Side-chain swaps in a minibinder against a nucleoside 2-deoxyribosyltransferase-like protein

The target is a nucleoside 2-deoxyribosyltransferase-like protein from unclassified Dolichocephalovirinae, or possibly one domain of it. Its site combines helical stretches from near either end of the chain with neighbouring loops.

Target sequence: MRRKTLHVTPPKRVERPEDDRRPSIFLAGTIDMGLSQDWQAIARRSLEGAASVIYNPRRPDWDSSWEQRLDNMEFREQVNWEMDMIQASDLVFIHFEGDSKSPITLGELYWMLATRPEQVVVSCAPQFWRRGNVEVMCDRIGVPLHTDLYDALDHLHSRL

Starting minibinder, 89 residues: PRFPRAKLRRILQKFVDGIAAAGYPRDAAEQTLEEMLEKHAGPNVSRSHLLVRHVHRLQQLGAISPADGERQADYLQERYVDADEAEDR

Computed backbone of the complex, before any changes:
Amino acid sequence: MRRKTLHVTPPKRVERPEDDRRPSIFLAGTIDMGLSQDWQAIARRSLEGAASVIYNPRRPDWDSSWEQRLDNMEFREQVNWEMDMIQASDLVFIHFEGDSKSPITLGELYWMLATRPEQVVVSCAPQFWRRGNVEVMCDRIGVPLHTDLYDALDHLHSRL
Amino acid sequence: PRFPRAKLRRILQKFVDGIAAAGYPRDAAEQTLEEMLEKHAGPNVSRSHLLVRHVHRLQQLGAISPADGERQADYLQERYVDADEAEDR
Repeated sequence: MRRKTLHVTPPKRVERPEDDRRPSIFLAGTIDMGLSQDWQAIARRSLEGAASVIYNPRRPDWDSSWEQRLDNMEFREQVNWEMDMIQASDLVFIHFEGDSKSPITLGELYWMLATRPEQVVVSCAPQFWRRGNVEVMCDRIGVPLHTDLYDALDHLHSRL
Repeated sequence: PRFPRAKLRRILQKFVDGIAAAGYPRDAAEQTLEEMLEKHAGPNVSRSHLLVRHVHRLQQLGAISPADGERQADYLQERYVDADEAEDR
């Protein structure tokens, strides 16, 4: 029996335990209240037992009425948490749902491709409105691009 | 490390047994077993991920609804993945 995977959501800041050699993984990607599928839950289940920590920015207590500005403390903490946990994680899994715009996720993709391309796994649905940009970016850097969430999780597991 | 093909088949057969015990069509689960063997025989994947893939395939085939698949994945994880890893030690 492998040690249970720690599931961490904002604003909690839990580091990978020093005695756990399994990688920590950040789930970057579409968070959209209108989606029929919580892809983060699927990824979490897939990674149970295989990752030390899963950093999941999708939190049940997100308040969409928060003004998304620097002077809103809750929003500021969320953005800082995301940036900090991306940098702390061993691997970043990035998934774009087909019926979302995901502008922040596009920014995170650029950031990861520029700084840590060997630690990113990218999944992008064929209907994503900027799939072409994702395709060209991944091809230019040499990072494999997966069309299907489950195929991308297959690849992520090969890296563990 | 990678599962040898024979070990992968044993794991997948336990998923088939678990799905049948939960009341879903055994024949649909068995029908997907060879597909799963071919796709996953080489990669280093966990039992929990194999379960996720098997349930998803059954959802695609219409043998289990998406809502039921999510509920049963947690049950099958505990009963047939966690217990099996303890025995495999």

One side of the site presents target Arg45, Ser46 and Glu48, and the other Tyr150, Asp151, Leu153, Asp154 and His157. All structures and outcomes here are computed predictions, not measurements. Each round alters the baseline, the best design so far. Swapped residues always belong to the binder, and their contact partners to the target.

Round 1 is Val52Ser, in helix 3, where the valine rests against target Arg45, Ser46 and Tyr150. Once the swap is made, the predicted interaction is weakened, and the binder cannot be placed reliably. Serine probably offers too little nonpolar surface for this spot.

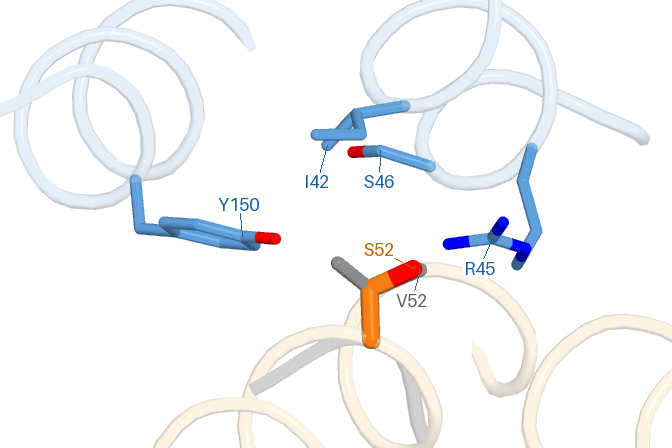
Val52Ser, with the old side chain gray, the new one orange, and target Ile42, Arg45, Ser46 and Tyr150 blue. Only one of the repeated predictions is pictured each time, with dashes for its possible hydrogen bonds; the description keeps to bonds found in a majority of the models.

Round 2 is Ser48Arg + Ala73Val. Ser48, in helix 3, hydrogen-bonds to the backbone of target Ser46 and Glu48, while Ala73, in helix 4, touches Arg45. Versus the baseline, the pair is predicted to bind far worse, with no dependable pose. Either larger side chain might crowd the interface.

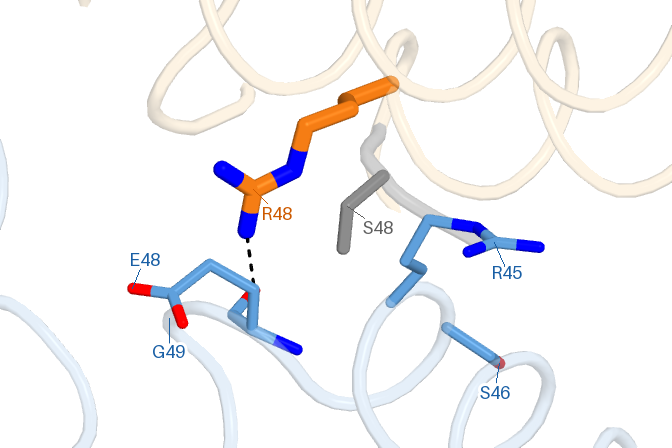
Ser48Arg beside target Arg45, Ser46 and Glu48.

Round 3 is Glu70Asn + Ala73Ile. Both helix 4 residues meet target Arg45, the glutamate through a salt bridge and the alanine by packing. Predicted affinity falls sharply, and the binding geometry becomes uncertain. Lost charge, a branched side chain in the helix, or both could be responsible.

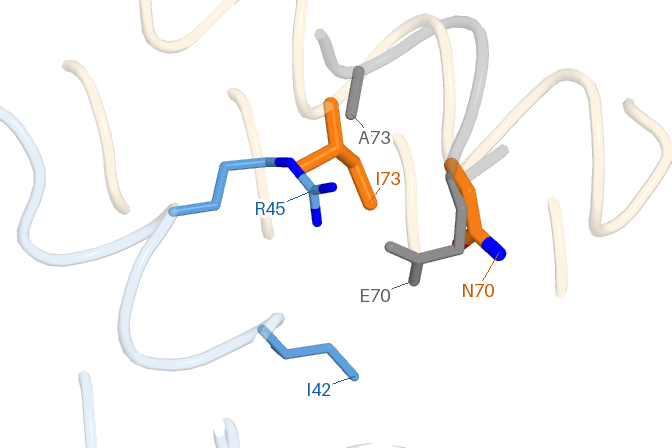
Glu70Asn + Ala73Ile, overlaid on the earlier pose, with target Ile42 and Arg45.

Round 4 is Arg53Tyr. This helix 3 arginine lies against target Tyr150, hydrogen-bonds to its backbone, and forms salt bridges with Asp151 and Asp154. With the swap made, the modelled interaction is undermined. Tyrosine keeps the Tyr150 packing and hydrogen-bonds to Asp151, but the salt bridges go, as does binder Ser48's bond to target Glu48. The rigid ring may seat the helix less well.

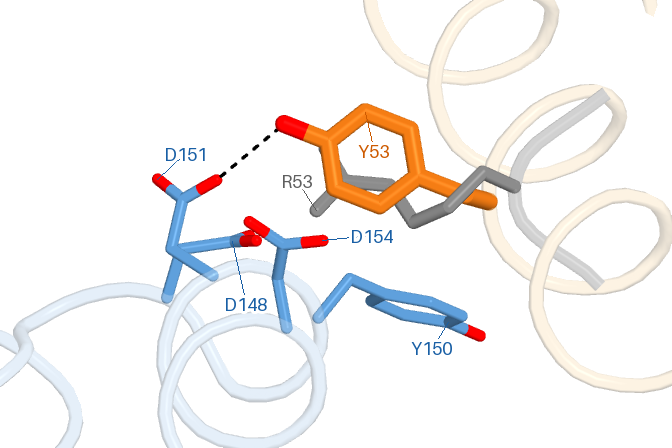
Arg53Tyr among target Tyr150, Asp151 and Asp154.

Round 5 is His49Asn + Asp82Trp. His49, in helix 3, hydrogen-bonds to target Ser46 and Asp154 and nestles against Leu153 and His157; Asp82, in helix 4, has no lasting contact. Against the baseline, this variant is expected to bind worse. Asparagine keeps those hydrogen bonds and adds one to the Tyr150 backbone but loses His157, while tryptophan reaches target Arg2 and Glu48. The pose shifts, and either swap could be the cause.

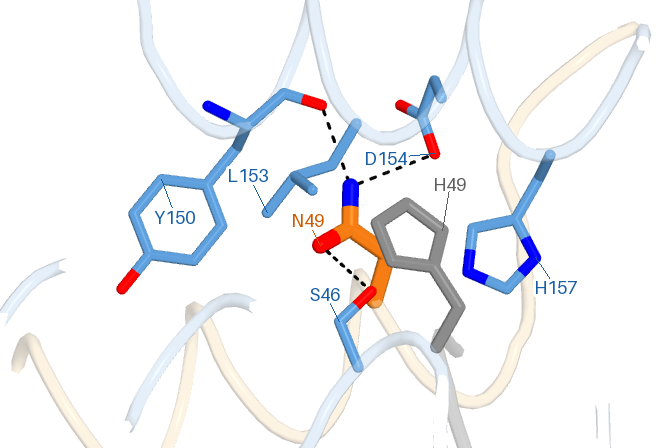
His49Asn with target Ser46, Leu153, Asp154 and His157.

Round 6 is His56Leu, at a helix 3 position leaning on target Tyr150. Computed affinity is reduced. Leucine still meets Tyr150, while binder Ser46 gains a hydrogen bond to the target backbone and binder Ser48 loses one. A flat ring may suit the tyrosine better.

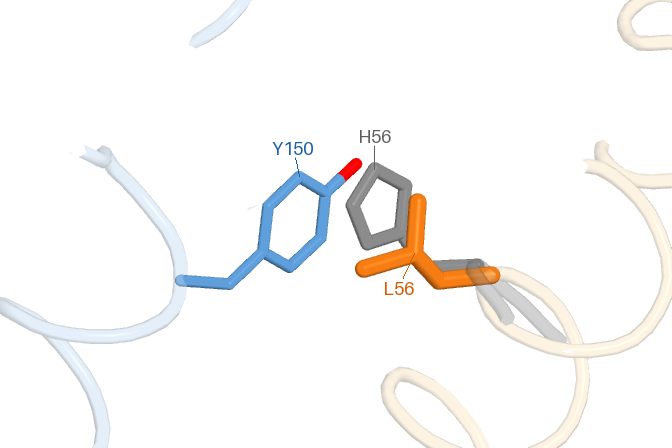
His56Leu next to target Tyr150.

Round 7 is Val52Glu, replacing the valine that sits against target Arg45, Ser46 and Tyr150. Once it is made, the predicted interaction is severely undermined, and no trustworthy pose emerges. As with serine, polarity seems unwelcome, and burying a charge probably costs more still, despite the nearby arginine.

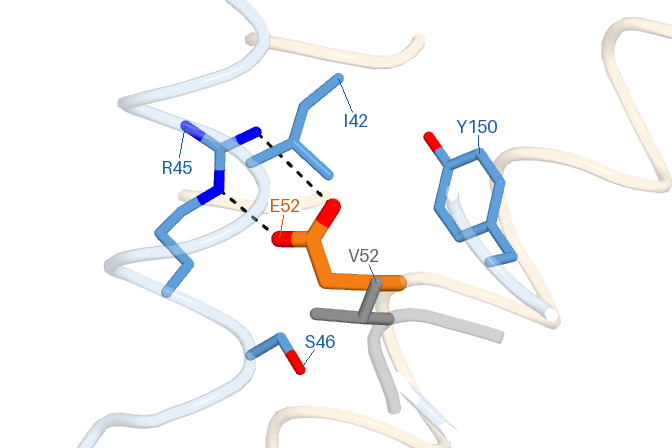
Val52Glu amid target Ile42, Arg45, Ser46 and Tyr150.

Round 8 is Arg53Ile + Asp74Tyr. Arg53 engages target Tyr150, Asp151 and Asp154, and Asp74, in helix 4, forms a salt bridge with Arg45. The pair is predicted to bind about as well as the baseline, which stays. Isoleucine retains only the Tyr150 packing, and tyrosine just grazes Arg45. These salt bridges may be dispensable, unless one swap offsets the other.

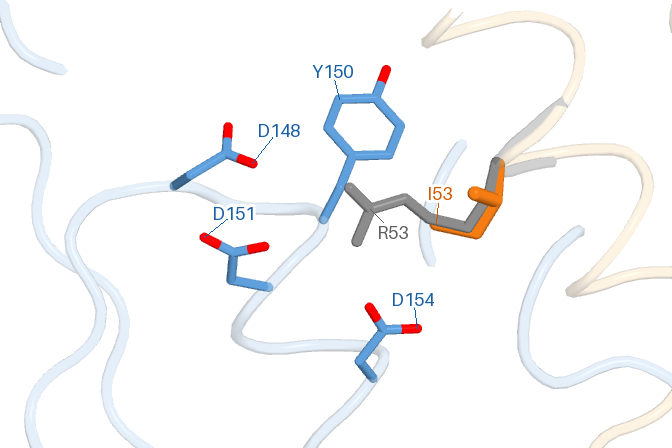
Arg53Ile with target Tyr150, Asp151 and Asp154.

Round 9 is Ser46Asn + Ala86Gln. Binder Ser46, in a loop, brushes target Ser46 and His157, while Ala86, in helix 4, has no regular partner. Modelled affinity drops steeply, leaving the placement unresolved. Such faint starting contacts do not explain the loss.

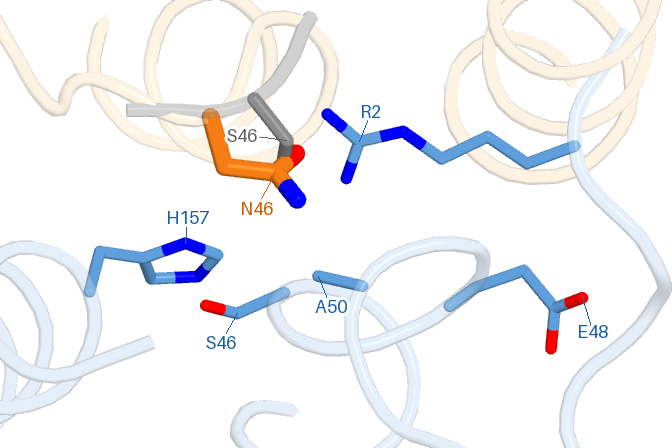
Binder Ser46Asn, overlaid on the earlier pose, near target Ser46, Glu48 and His157.

Round 10 is Thr32Ile + His40Phe, both in helix 2. Thr32 makes no persistent target contact, and His40 only skims Asp154. Once both are made, the predicted interaction is greatly strengthened, and this becomes the baseline. Phenylalanine now packs against Asp154, whereas isoleucine still has no steady partner. Closer interface packing or a firmer binder core could contribute, but neither swap is tested alone.

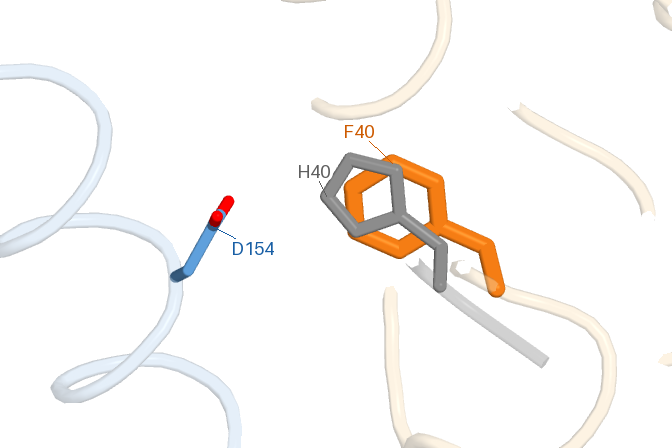
His40Phe beside target Asp154.

Round 11 is Ser46Thr, at the binder loop serine that now hydrogen-bonds to the backbone of target Ser46. Versus the baseline, it is expected to bind about equally well and is not kept. Threonine trades that bond for packing against target His157, and the backbone of binder Ala73 gains a hydrogen bond to Arg45. The changes plausibly cancel.

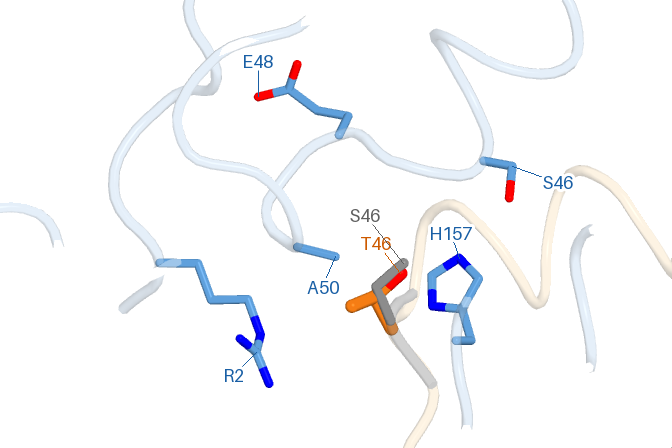
Binder Ser46Thr near target Ser46, Glu48 and His157.

Round 12 is Lys39Gln + Asp74Ala. Lys39, in helix 2, forms a salt bridge with target Asp154, as Asp74 does with Arg45. Predicted affinity is reduced. Both replacements hardly reach their partners. Round 8 tolerates losing Asp74, which hints that Lys39 matters more, though the replacement and background differ.

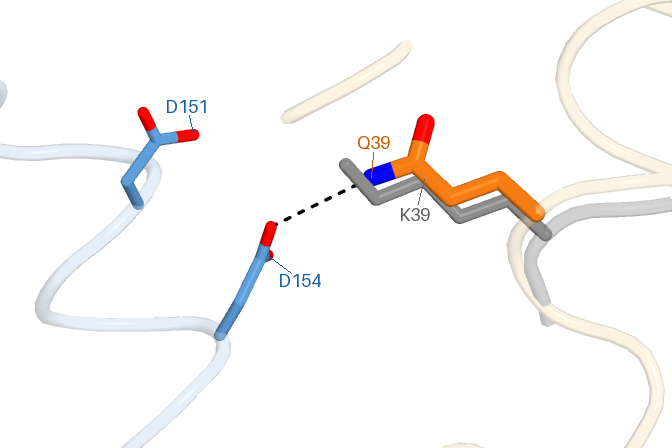
Lys39Gln with target Asp151 and Asp154.

Round 13 is His49Leu. The histidine hydrogen-bonds to target Ser46 and Asp154 and fits against that serine, Leu153 and His157. With leucine in place, the computed interaction is greatly weakened, and no convincing pose remains. A purely nonpolar side chain probably leaves those hydrogen-bond partners unsatisfied.

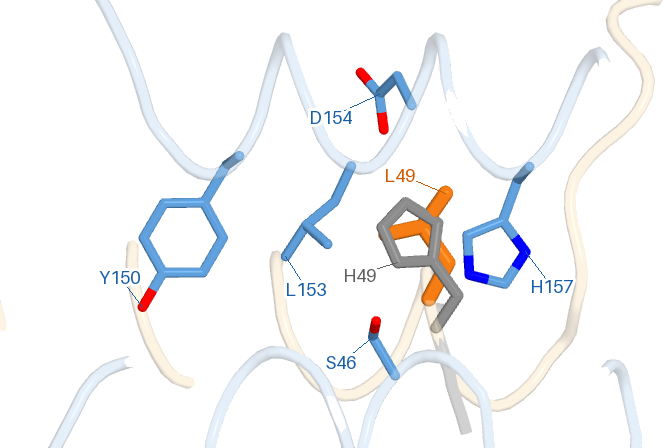
His49Leu among target Ser46, Leu153, Asp154 and His157.

Round 14 is Ala73Leu, where the alanine touches target Arg45. Versus the baseline, it is predicted to bind better and is carried forward. Leucine also lies against Arg45, perhaps covering more of its hydrocarbon stem, and binder Ser48 gains packing with target Glu48. Leucine suits helices better than the valine and isoleucine tried earlier, but their companion swaps blur that comparison.

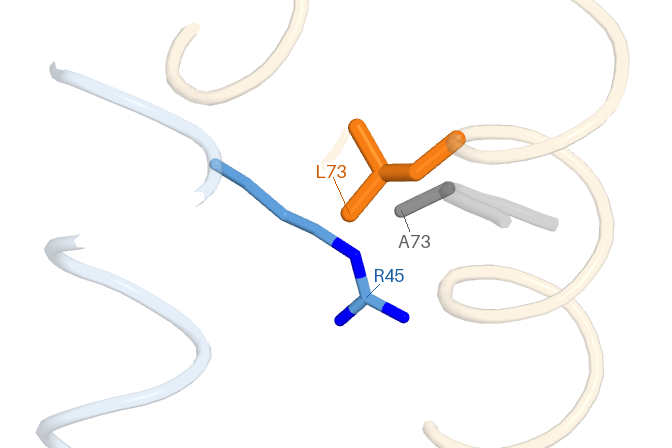
Ala73Leu beside target Arg45.

Round 15 is Glu85Leu, at a helix 4 residue resting on target Arg2. Modelled affinity is essentially unchanged, so the glutamate stays. Leucine makes the same contact, suggesting that charge matters little here.

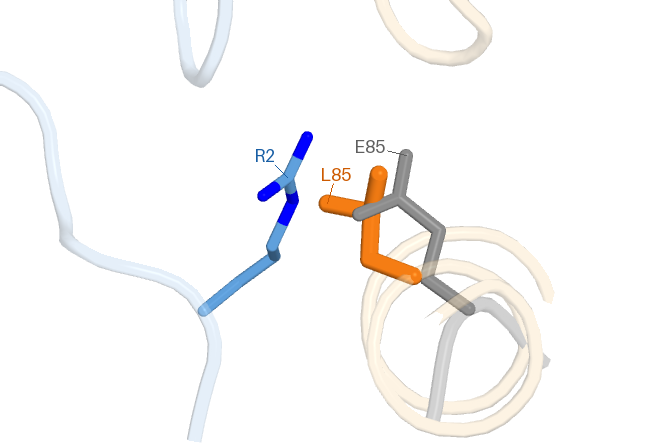
Glu85Leu next to target Arg2.

Round 16 is Val45Ile + His49Glu. Val45, in a binder loop, lightly touches target His157, while His49 spans target Ser46, Leu153, Asp154 and His157. Once the pair is made, the predicted interaction is badly undermined, with no settled pose. Repulsion between glutamate and Asp154 is a likely reason, though Val45Ile may contribute.

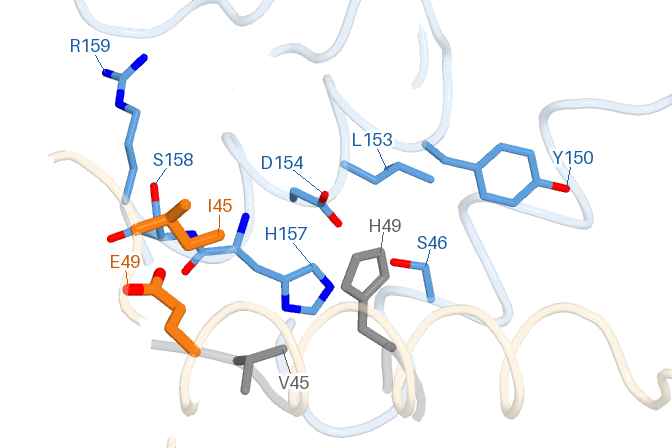
Val45Ile + His49Glu, overlaid on the earlier pose, with target Ser46, Leu153, Asp154 and His157.

Round 17 is Pro4Ser + Leu73Ala. Pro4, in a loop, lacks a stable target contact, and Leu73 lies on Arg45. The pair is computed to bind about as well as the baseline, which keeps Pro4 and Leu73. Serine finds no partner, while alanine packs against Arg45 and hydrogen-bonds to it through its own backbone. That bond or Pro4Ser may compensate, or leucine's advantage may be less secure than round 14 suggests.

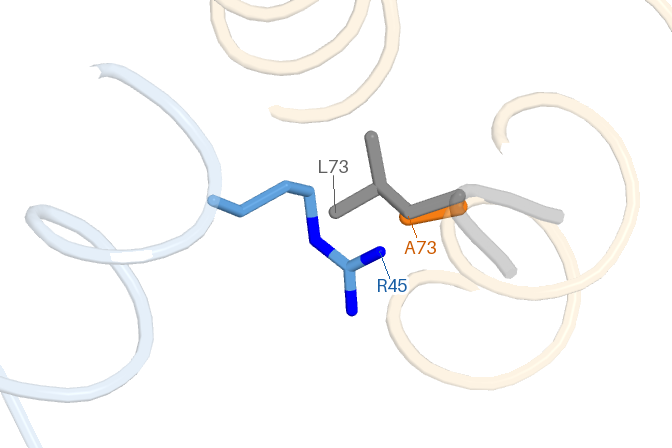
Leu73Ala beside target Arg45.

Round 18 is His49Tyr + Arg53Gln. His49 links target Ser46 with Leu153, Asp154 and His157, and Arg53 meets Tyr150 and pairs with Asp151 and Asp154. Predicted affinity is greatly reduced, and the binder has no clear placement. Tyrosine may be too large for the histidine's niche, but its effect cannot be separated from the loss of arginine.

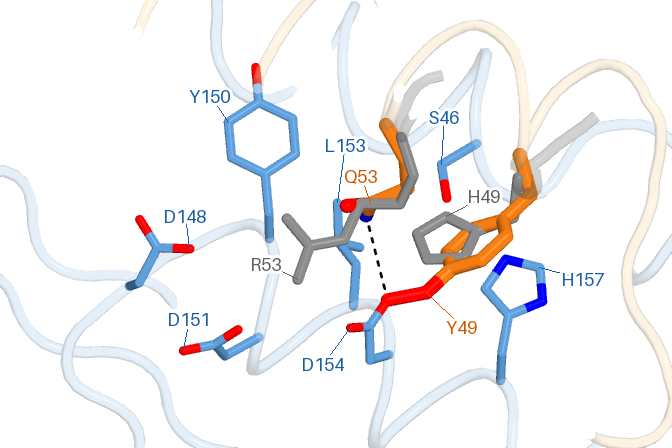
His49Tyr + Arg53Gln with target Ser46, Tyr150, Asp151, Asp154 and His157.

The best design overall carries Thr32Ile + His40Phe + Ala73Leu. It is predicted to bind far better than the start, with a confidently modelled interface.

Final sequence: PRFPRAKLRRILQKFVDGIAAAGYPRDAAEQILEEMLEKFAGPNVSRSHLLVRHVHRLQQLGAISPADGERQLDYLQERYVDADEAEDR

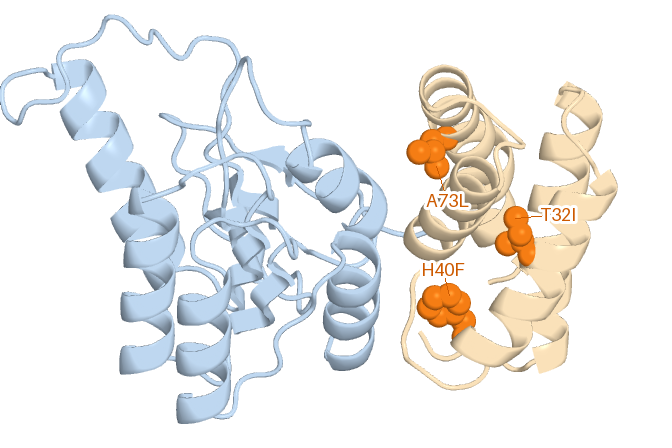
The whole final complex, target pale blue and binder pale orange, with side chains that differ from the start as orange spheres.

The predictions favor a binder whose helix 3 bridges both sides of the site. Position 49 is best as histidine, which combines hydrogen bonds to target Ser46 and Asp154 with ring packing against Leu153 and His157. Position 52 favors nonpolar valine, and position 56 prefers histidine to leucine against target Tyr150. Arginine at 53 complements the target's aspartates, although isoleucine is tolerated alongside Asp74Tyr. Small serines at binder positions 46 and 48 hydrogen-bond to the target backbone.

Around that centre, the predictions favor hydrophobic Ile32 and Phe40 together, Lys39 facing target Asp151 and Asp154, and Asp74 and, less certainly, Leu73 facing target Arg45. They argue against serine or glutamate at 52, tyrosine at 53, removing the charges at 39 and 74 together, and replacing His49, since every variant without it is predicted to bind worse.